Designing an antibody Fv against a bacterial isomerase

The binder covers a patch of helices, neighbouring strands and a few loop residues on (4S)-4-hydroxy-5-phosphonooxypentane-2,3-dione isomerase from Betaproteobacteria. This surface mixes hydrophobic side chains with charged and polar ones. However plausible they seem, the structures and binding effects described here are all computed, not measured.

Target sequence: MSYVLQVALRIKKENVDAFMKKVLENAAHARGEPGCRHFDVLVDPKDPTHAMLYEIYDDEAAFVAHQATEHFKKYVAEAVPLLESRERIVWSLAR

Starting Fv: VH: QVQLVQSGAEVKKPGASVKVSCKASGYTFTSHSIHWVRQAPGQGLEWVGWIMPSTGSTFYAQKFRGRVTMTRDTSISTAYMELSRLRSDDTAVYYCARYDQEELFPAFAYWGRGTLVTVSS VL: QAVLTQPPSVSGAPGQRVTISCTGSSSLDLRKAVVHWYQQLPGTAPKLLIYGDSLRASGVPDRFSGSKSGTSASLAITGLQAEDEADYYCQSLDKTSKEYVFGGGTQLTVL

Computed backbone of the complex, before any changes:
């Protein structure tokens, strides 16, 4: 069963460029994981403080494996504090 | 606010089946998986499996495959675990727990109070 | 067959520091896994204490801390109090079997 994540991000206004650099670095490493099928960073064309992550993993265990990686730990330590807020919603792929 | 309310204690004979319920409230039932964890008297915690209420998809520990069935009824926000062909060593407290997917690192943040299942001849 | 091994018991005097170790079997390398800790008081359900290796759950005092070093995770309790007398479990996910694994548990006695 595919494990699909939608992560809504609000970035602190002063931190947009710094956050985007760090989240894109994490996304690039995540796409190299054997259990990660998809990892996109979406940006709101009308609001640079608003972004979203769209991620697909083989299953929940593959997502947990992503959380154990060094690139995710670095993202948590360096990028997550640059956010105003984040909200994760888990989906199942209907197809 | 999040609550998981489990069904009452059960006494069963070997060979029977038991079905334990876990009624969720205080959150969107379909947004988080429900796990079942058991604990035999004086023993440690043992993971049984999970169900994803949105899809009904399940995954069971190898030890219980062929004997356990997890289901849910989304209309009443309730998860179920059924264990068949009971043996005396199935005597345990059976907990349901919500896997808290909204946290940065998901974990079992909310637990039911447990349901004691006693299997005796 | 992934196993998390904990000492069966530890003890300490009030005010002292104790640690509880959690070591993964060869198939469960904790350097590549996430570890959570639960406290279970007598007659109650487990309570999340530490998650994501080192983050404290809401309402957990800062005298509880979690860490990982090498292939071993550790729960430390400083300023030990009588109410800390409980069983403590580590837990992780074995990515090979996709099973959630609890340690065998550690009974903490406060003397």
């Amino acid at each position: 069963m595919s494990y699909v994540l939608q992560v809504a991000l609000r970035i602190k206004k002063e931190n947009v460029d710094a956050f985007m650099k760090k989240v894109l670095e994490n996304a690039a490493h995540a796409r190299g994981e054997p259990g990660c099928r998809h990892f996109d960073v979406l940006v709101d064309p009308k609001d640079p403080t608003h972004a979203m992550l769209y991620e697909i993993y083989d299953d929940e265990a593959a997502f947990v494996a992503h959380q154990a990686t060094e690139h995710f730990k670095k993202y948590v330590a360096e990028a997550v504090p640059l956010l105003e807020s984040r909200e994760r919603i888990v989906w199942s792929l209907a197809r | 606010q999040v609550q998981l309310v489990q069904s009452g204690a059960e006494v069963k004979k070997p060979g029977a089946s038991v079905k334990v319920s876990c009624k969720a409230s205080g959150y969107t039932f379909t947004s988080h998986s429900i796990h079942w964890v058991r604990q035999a008297p004086g023993q440690g915690l043992e993971w049984v499996g999970w169900i994803m209420p949105s899809t009904g998809s399940t995954f069971y520990a190898q030890k219980f495959r062929g004997r356990v069935t997890m289901t849910r009824d989304t209309s009443i926000s309730t998860a179920y675990m059924e264990l068949s062909r009971l043996r005396s060593d199935d005597t345990a407290v059976y907990y349901c727990a919500r896997y808290d997917q909204e946290e940065l690192f998901p974990a079992f943040a909310y637990w039911g109070r447990g349901t004691l299942v006693t299997v005796s001849s | 067959q992934a196993v998390l091994t904990q000492p069966p018991s530890v003890s300490g005097a009030p005010g002292q520091r104790v640690t509880i170790s959690c070591t993964g079997s060869s198939s469960l390398d904790l350097r590549k896994a996430v570890v959570h800790w639960y406290q279970q008081l007598p007659g109650t359900a487990p309570k999340l204490l530490i998650y994501g290796d080192s983050l404290r759950a809401s309402g957990v005092p800062d005298r509880f801390s979690g860490s990982k070093s090498g292939t071993s995770a550790s729960l430390a309790i400083t300023g030990l109090q009588a109410e800390d007398e409980a069983d403590y479990y580590c837990q992780s996910l074995d990515k090979t079997s996709k099973e959630y694994v609890f340690g065998g548990g550690t009974q903490l006695t406060v003397l």

Numbering is sequential along each chain and follows no antibody scheme. At the start, heavy-chain CDR-H3 reaches from target Tyr3 and Arg88 in the strands to target Glu60, Gln67, Phe72 and Val76 in the helices. The light chain lies against target Ala61, Val64 and Ala68, and its Lys98 forms a salt bridge with target Asp59. Each variant is made from and compared with the reference, meaning the best design so far.

1. What does heavy-chain Q101Y/E103R do in CDR-H3? The variant ranks about level with the start, which remains the reference. Heavy-chain Tyr101 trades the glutamine's hydrogen bond to target Tyr3 for packing against it, and adds a hydrogen bond to target Glu60. Heavy-chain position 103 holds target Arg88 through its backbone before and after, which may be why it tolerates a charge reversal.

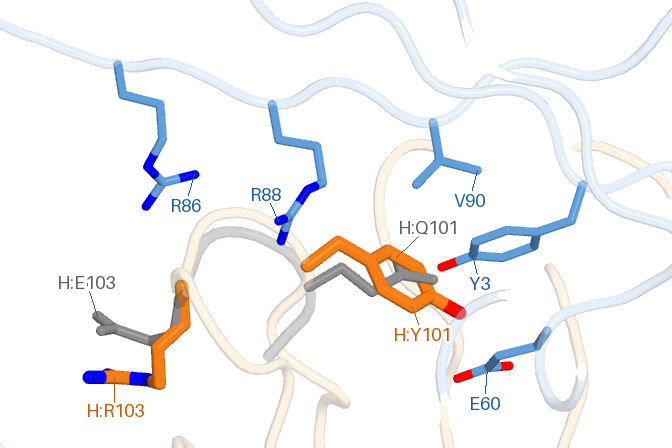
Heavy-chain Q101Y/E103R, with old side chains in gray, new ones in orange, and target Tyr3, Glu60, Arg88 and Val90 in blue. The close-ups each come from a single predicted structure, whose polar contacts are dashed; a bond that most other predictions lack is treated as absent in the text.

2. Does light-chain R31G/K32Y, which removes two positive charges from CDR-L1, make a difference? Predicted affinity is essentially unchanged, and the reference stays. Both original residues only graze target Ala68. The tyrosine does likewise and the glycine makes no lasting contact, so these side chains seem to contribute little.

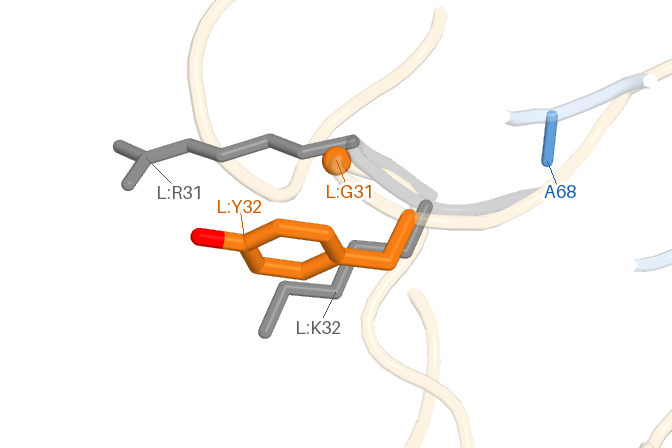
Light-chain R31G/K32Y beside target Ala68.

3. How does heavy-chain Y99K/L104Y fare? It is a poorer predicted binder. In the reference, heavy-chain Tyr99 rests on target Glu60, and heavy-chain Leu104 lies against target Val76 and Arg86. The variant cannot be placed reliably on the target, so contacts cannot show which change is responsible.

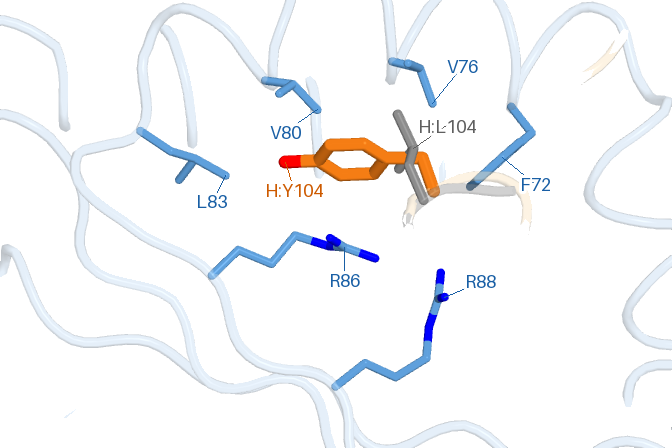
Heavy-chain L104Y with target Phe72, Val76, Val80 and Arg86.

4. What follows from heavy-chain Y99F/P106Y, also in CDR-H3? The pair is expected to enhance affinity greatly, and this variant becomes the reference. Heavy-chain Phe99 keeps the packing on target Glu60. Where the proline only brushes the surface, heavy-chain Tyr106 nestles among target Tyr3, Glu60, Phe63, Val64, Gln67 and Arg88, hydrogen bonding to that Tyr3 and, through its backbone, to that Gln67. Target Glu60 also gains hydrogen bonds from heavy-chain Ser33 and His35 while losing one from light-chain Tyr100. A large ring with a polar tip plausibly fills underused space, though the two changes are not tested separately.

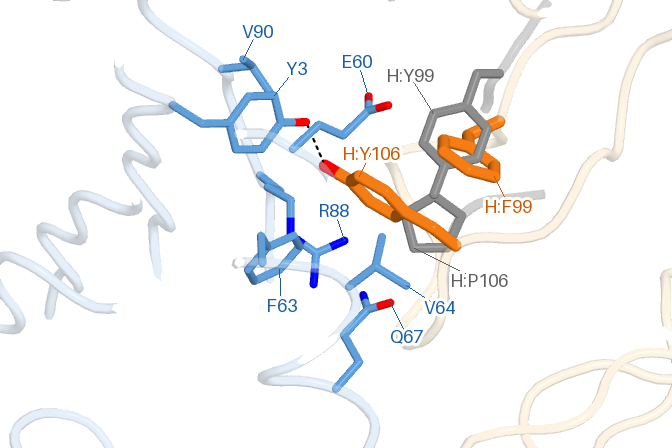
Heavy-chain Y99F/P106Y among target Tyr3, Glu60, Phe63, Val64, Gln67 and Arg88.

5. Where does heavy-chain E102Q/E103W rank? It performs about like the reference in silico and is not kept. Heavy-chain Gln102 retains the backbone bond to target Arg86, adds packing on target Glu87 and Arg88, and bonds to the latter's backbone. The tryptophan simply preserves the glutamate's backbone bond. Here, extra contacts bring no clear gain.

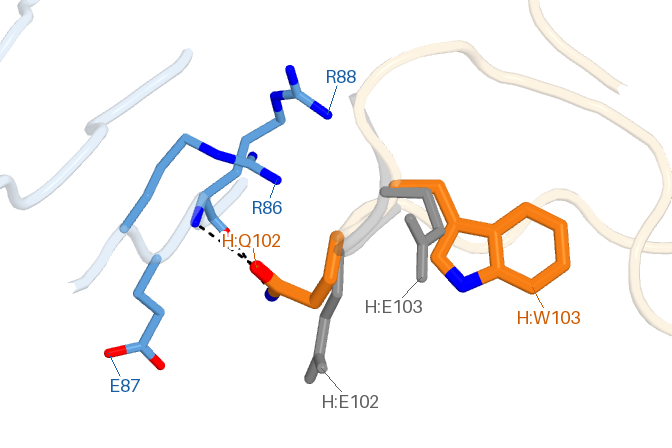
Heavy-chain E102Q/E103W alongside target Arg86, Glu87 and Arg88.

6. What about heavy-chain S33K/light-chain A33G, in the first CDR of each chain? This variant ranks far lower, and no dependable binding arrangement emerges. In the reference, the serine hydrogen bonds to target Glu60 and the alanine's backbone to target Lys73. Lysine may be too long for the serine's place despite its complementary charge, and glycine may loosen the light-chain loop.

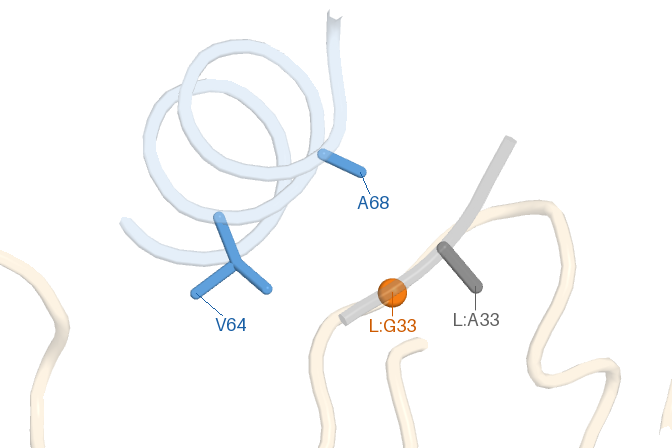
Light-chain A33G with target Val64 and Ala68.

7. How does the interface respond to heavy-chain T55A/light-chain A33M? The changes are expected to reduce affinity sharply. In CDR-H2, alanine gives up the threonine's contact with target Met1. Light-chain Met33 touches target Val64 but lacks the backbone bond to target Lys73. The binder shifts, gaining salt bridges to target Arg86 and Arg88 but losing the bonds from heavy-chain Ser33 and His35 to target Glu60. The methionine's bulk may contribute to that displacement.

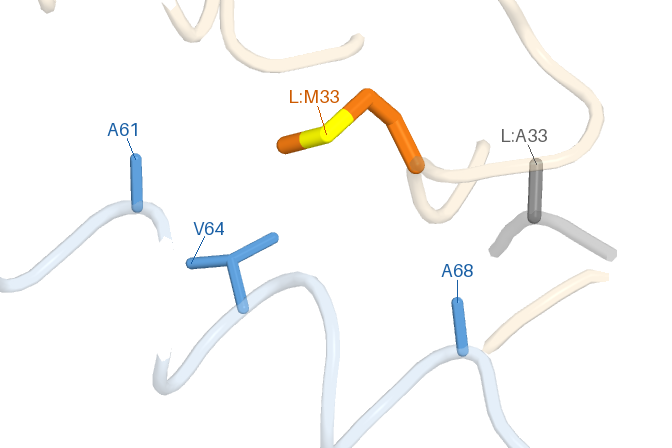
Light-chain A33M with target Ala61, Val64 and Ala68.

8. What happens with heavy-chain Q101F/Y106K? It underperforms badly in silico, and its position on the target is uncertain. Both replaced side chains hydrogen bond to target Tyr3 in the reference. Phenylalanine cannot make that bond, and a flexible, charged lysine is probably a poor substitute for a ring beside target Phe63, Val64 and Arg88.

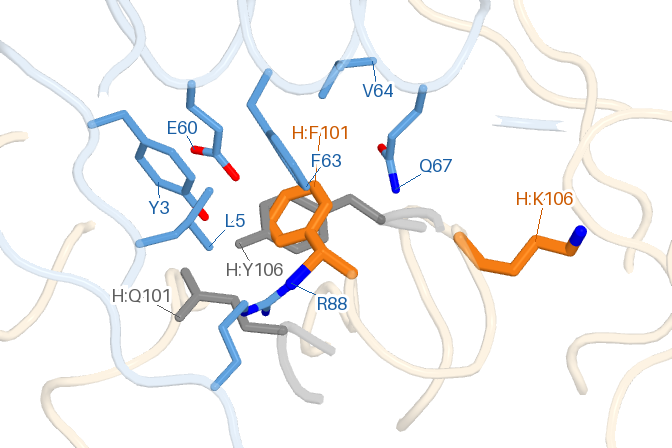
Heavy-chain Q101F/Y106K with target Tyr3, Phe63, Val64 and Arg88.

9. How does heavy-chain M52R/light-chain L93F compare? It is a much poorer predicted binder, with no trustworthy placement. In the reference, the CDR-H2 methionine leans on target Tyr3, and the CDR-L3 leucine fits against target Ala61, Val64 and Ala65. Added charge at the first site or a rigid ring at the second could spoil a close nonpolar fit.

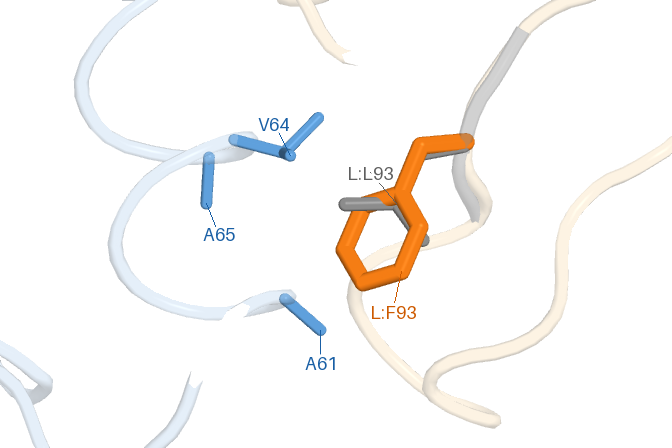
Light-chain L93F, laid onto the reference's pose, with target Ala61, Val64 and Ala65.

10. What is the effect of heavy-chain M52E/L104Q? Modelled affinity falls steeply, and the complex cannot be predicted with confidence. The reference uses the methionine against target Tyr3 and the leucine against target Val76, Val80 and Arg86. Polar replacements probably pay a price for shedding water at these largely hydrophobic contacts.

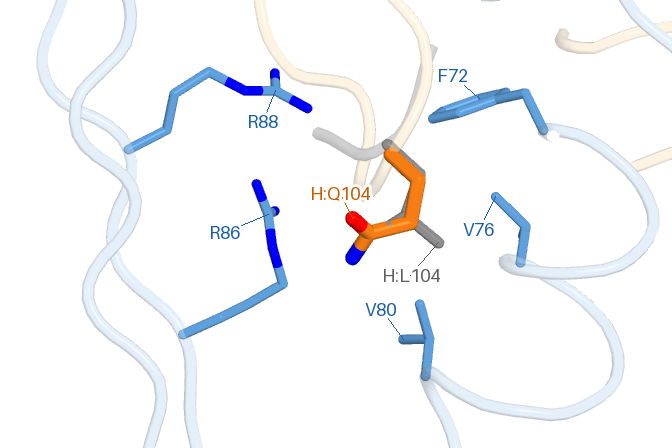
Heavy-chain L104Q with target Phe72, Val76, Val80 and Arg86.

11. What comes of heavy-chain Q101L/E102Q? The variant ranks higher and becomes the reference. Heavy-chain Leu101 gives up the hydrogen bond to target Tyr3, but keeps the backbone bond to target Arg88 and adds hydrophobic contact with target Val90. Heavy-chain Gln102 gains the same strand contacts as in variant 5. That variant's level result hints that the leucine matters, but neither pairing isolates it.

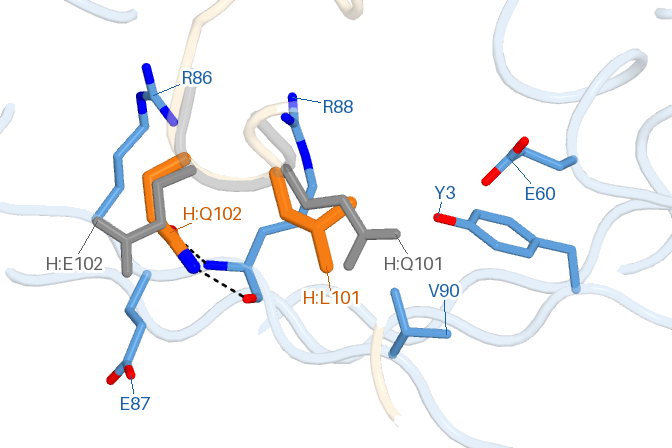
Heavy-chain Q101L/E102Q with target Tyr3, Arg86, Glu87, Arg88 and Val90.

12. Where does heavy-chain F105Y/Y106R land? It ranks far below the reference, without a reliable bound structure. Heavy-chain Phe105 normally sits against target Gln67, Phe72 and Val76, where an added hydroxyl may be hard to bury. The arginine removes the broadly packed ring of heavy-chain Tyr106 and could put positive charge near target Arg88.

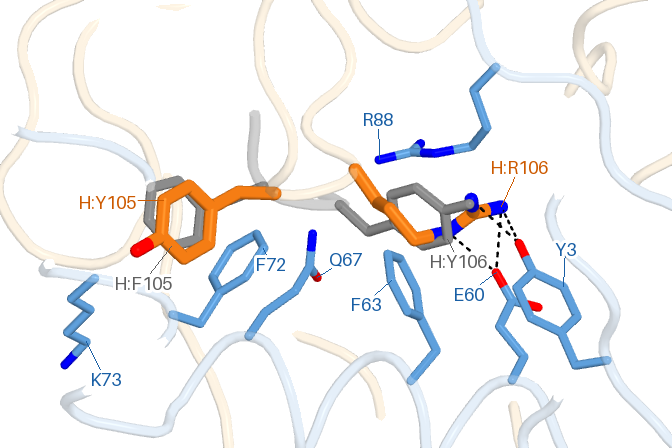
Heavy-chain F105Y/Y106R with target Tyr3, Phe63, Gln67, Phe72 and Arg88.

13. What if leucine and tyrosine trade places, as in heavy-chain L104Y/Y106L? The swap is expected to reduce affinity. Heavy-chain Tyr104 adds contact with target Val76 and a backbone bond to target Arg88. Heavy-chain Leu106 still touches target Phe63 and Val64, but loses the hydrogen bond to target Tyr3 and the rest of the ring's packing. That loss seems to outweigh the additions.

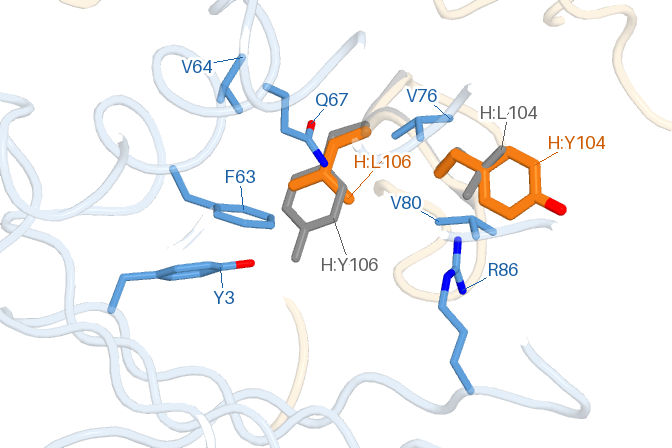
Heavy-chain L104Y/Y106L with target Tyr3, Phe63, Val64, Val76 and Val80.

14. How does heavy-chain E103L/light-chain L55Y perform? It outperforms the reference in silico, and both changes are carried forward. Heavy-chain Leu103 keeps the backbone bond to target Arg88. In CDR-L2, light-chain Tyr55 reaches target Val76, whereas the leucine it replaces has no stable contact. Heavy-chain Leu104 also regains that valine and adds a backbone bond to target Arg88, although some packing on target Arg88 and Glu60 is lost elsewhere. Better cover of the hydrophobic helix surface may explain the gain, but either change could contribute.

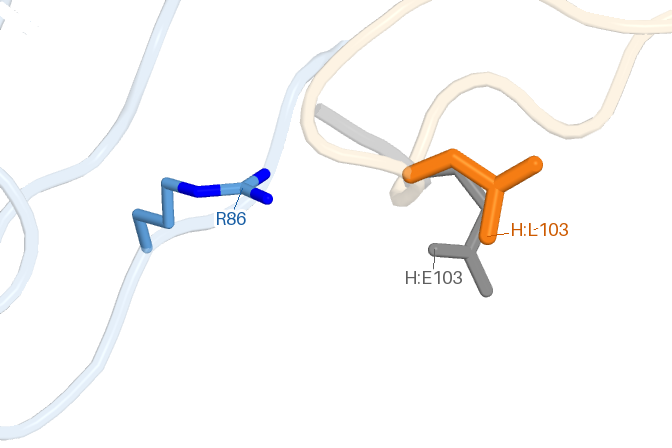
Heavy-chain E103L beside target Arg86.

15. What does adding charges through heavy-chain F99K/Q102D do? The result is a far poorer predicted binder, so the reference stands. Heavy-chain Lys99 forms a salt bridge with target Glu60, but heavy-chain His35 loses its bond to that residue. The shorter heavy-chain Asp102 keeps the backbone bond to target Arg86 while losing target Glu87 and Arg88. The new ion pair apparently cannot repay these losses.

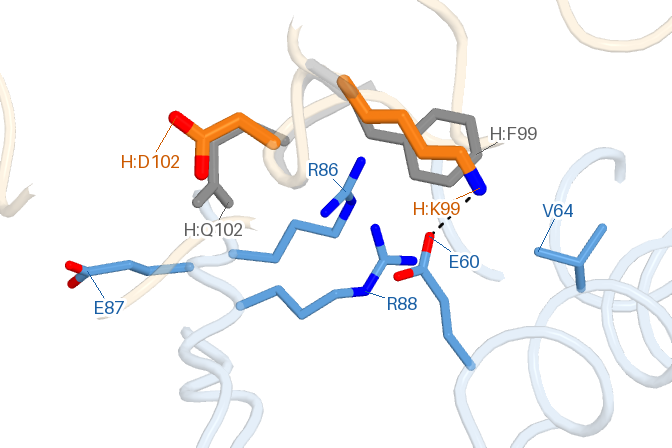
Heavy-chain F99K/Q102D with target Glu60, Arg86, Glu87 and Arg88.

The best design overall is variant 14, which carries heavy-chain Y99F/Q101L/E102Q/E103L/P106Y and light-chain L55Y. It ranks far higher than the start, and its interface is predicted with confidence.

Final Fv: VH: QVQLVQSGAEVKKPGASVKVSCKASGYTFTSHSIHWVRQAPGQGLEWVGWIMPSTGSTFYAQKFRGRVTMTRDTSISTAYMELSRLRSDDTAVYYCARFDLQLLFYAFAYWGRGTLVTVSS VL: QAVLTQPPSVSGAPGQRVTISCTGSSSLDLRKAVVHWYQQLPGTAPKLLIYGDSYRASGVPDRFSGSKSGTSASLAITGLQAEDEADYYCQSLDKTSKEYVFGGGTQLTVL

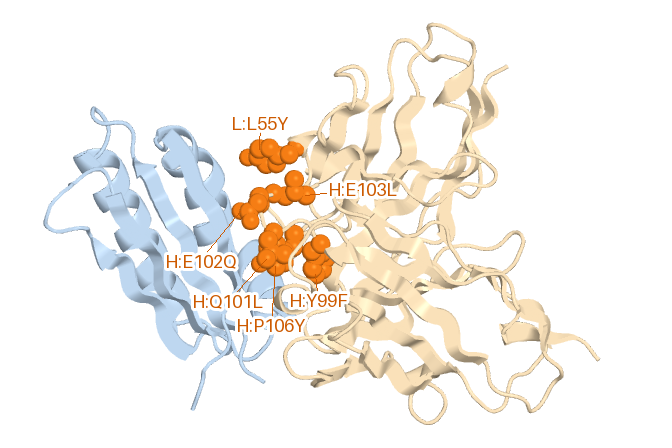
The whole final complex, with the target in pale blue, the binder in pale orange and side chains that differ from the start as orange spheres.

For this target, the predictions favor an interface carried by CDR-H3, although paired changes make each single-position preference an inference. On the heavy chain, they favor tyrosine at 106 to span target Tyr3 and the helix around target Phe63, an uncharged ring at 99 against target Glu60, and hydrophobic Leu104 and Phe105 over target Phe72, Val76 and Val80. Heavy-chain positions 101 to 103 hold the strand through backbone bonds, with leucine at 101 reaching target Val90, glutamine at 102 adding a hydrogen bond, and 103 accepting varied side chains.

Around that core, the predictions favor keeping heavy-chain Ser33 and His35 as partners for target Glu60, heavy-chain Met52 on target Tyr3, and light-chain Ala33, Tyr55 and Leu93 along the helices. They disfavor variants that put charge at heavy-chain 33, 52, 99 or 106, resize light-chain Ala33, or give up close packing and hydrogen bonds in exchange for a salt bridge.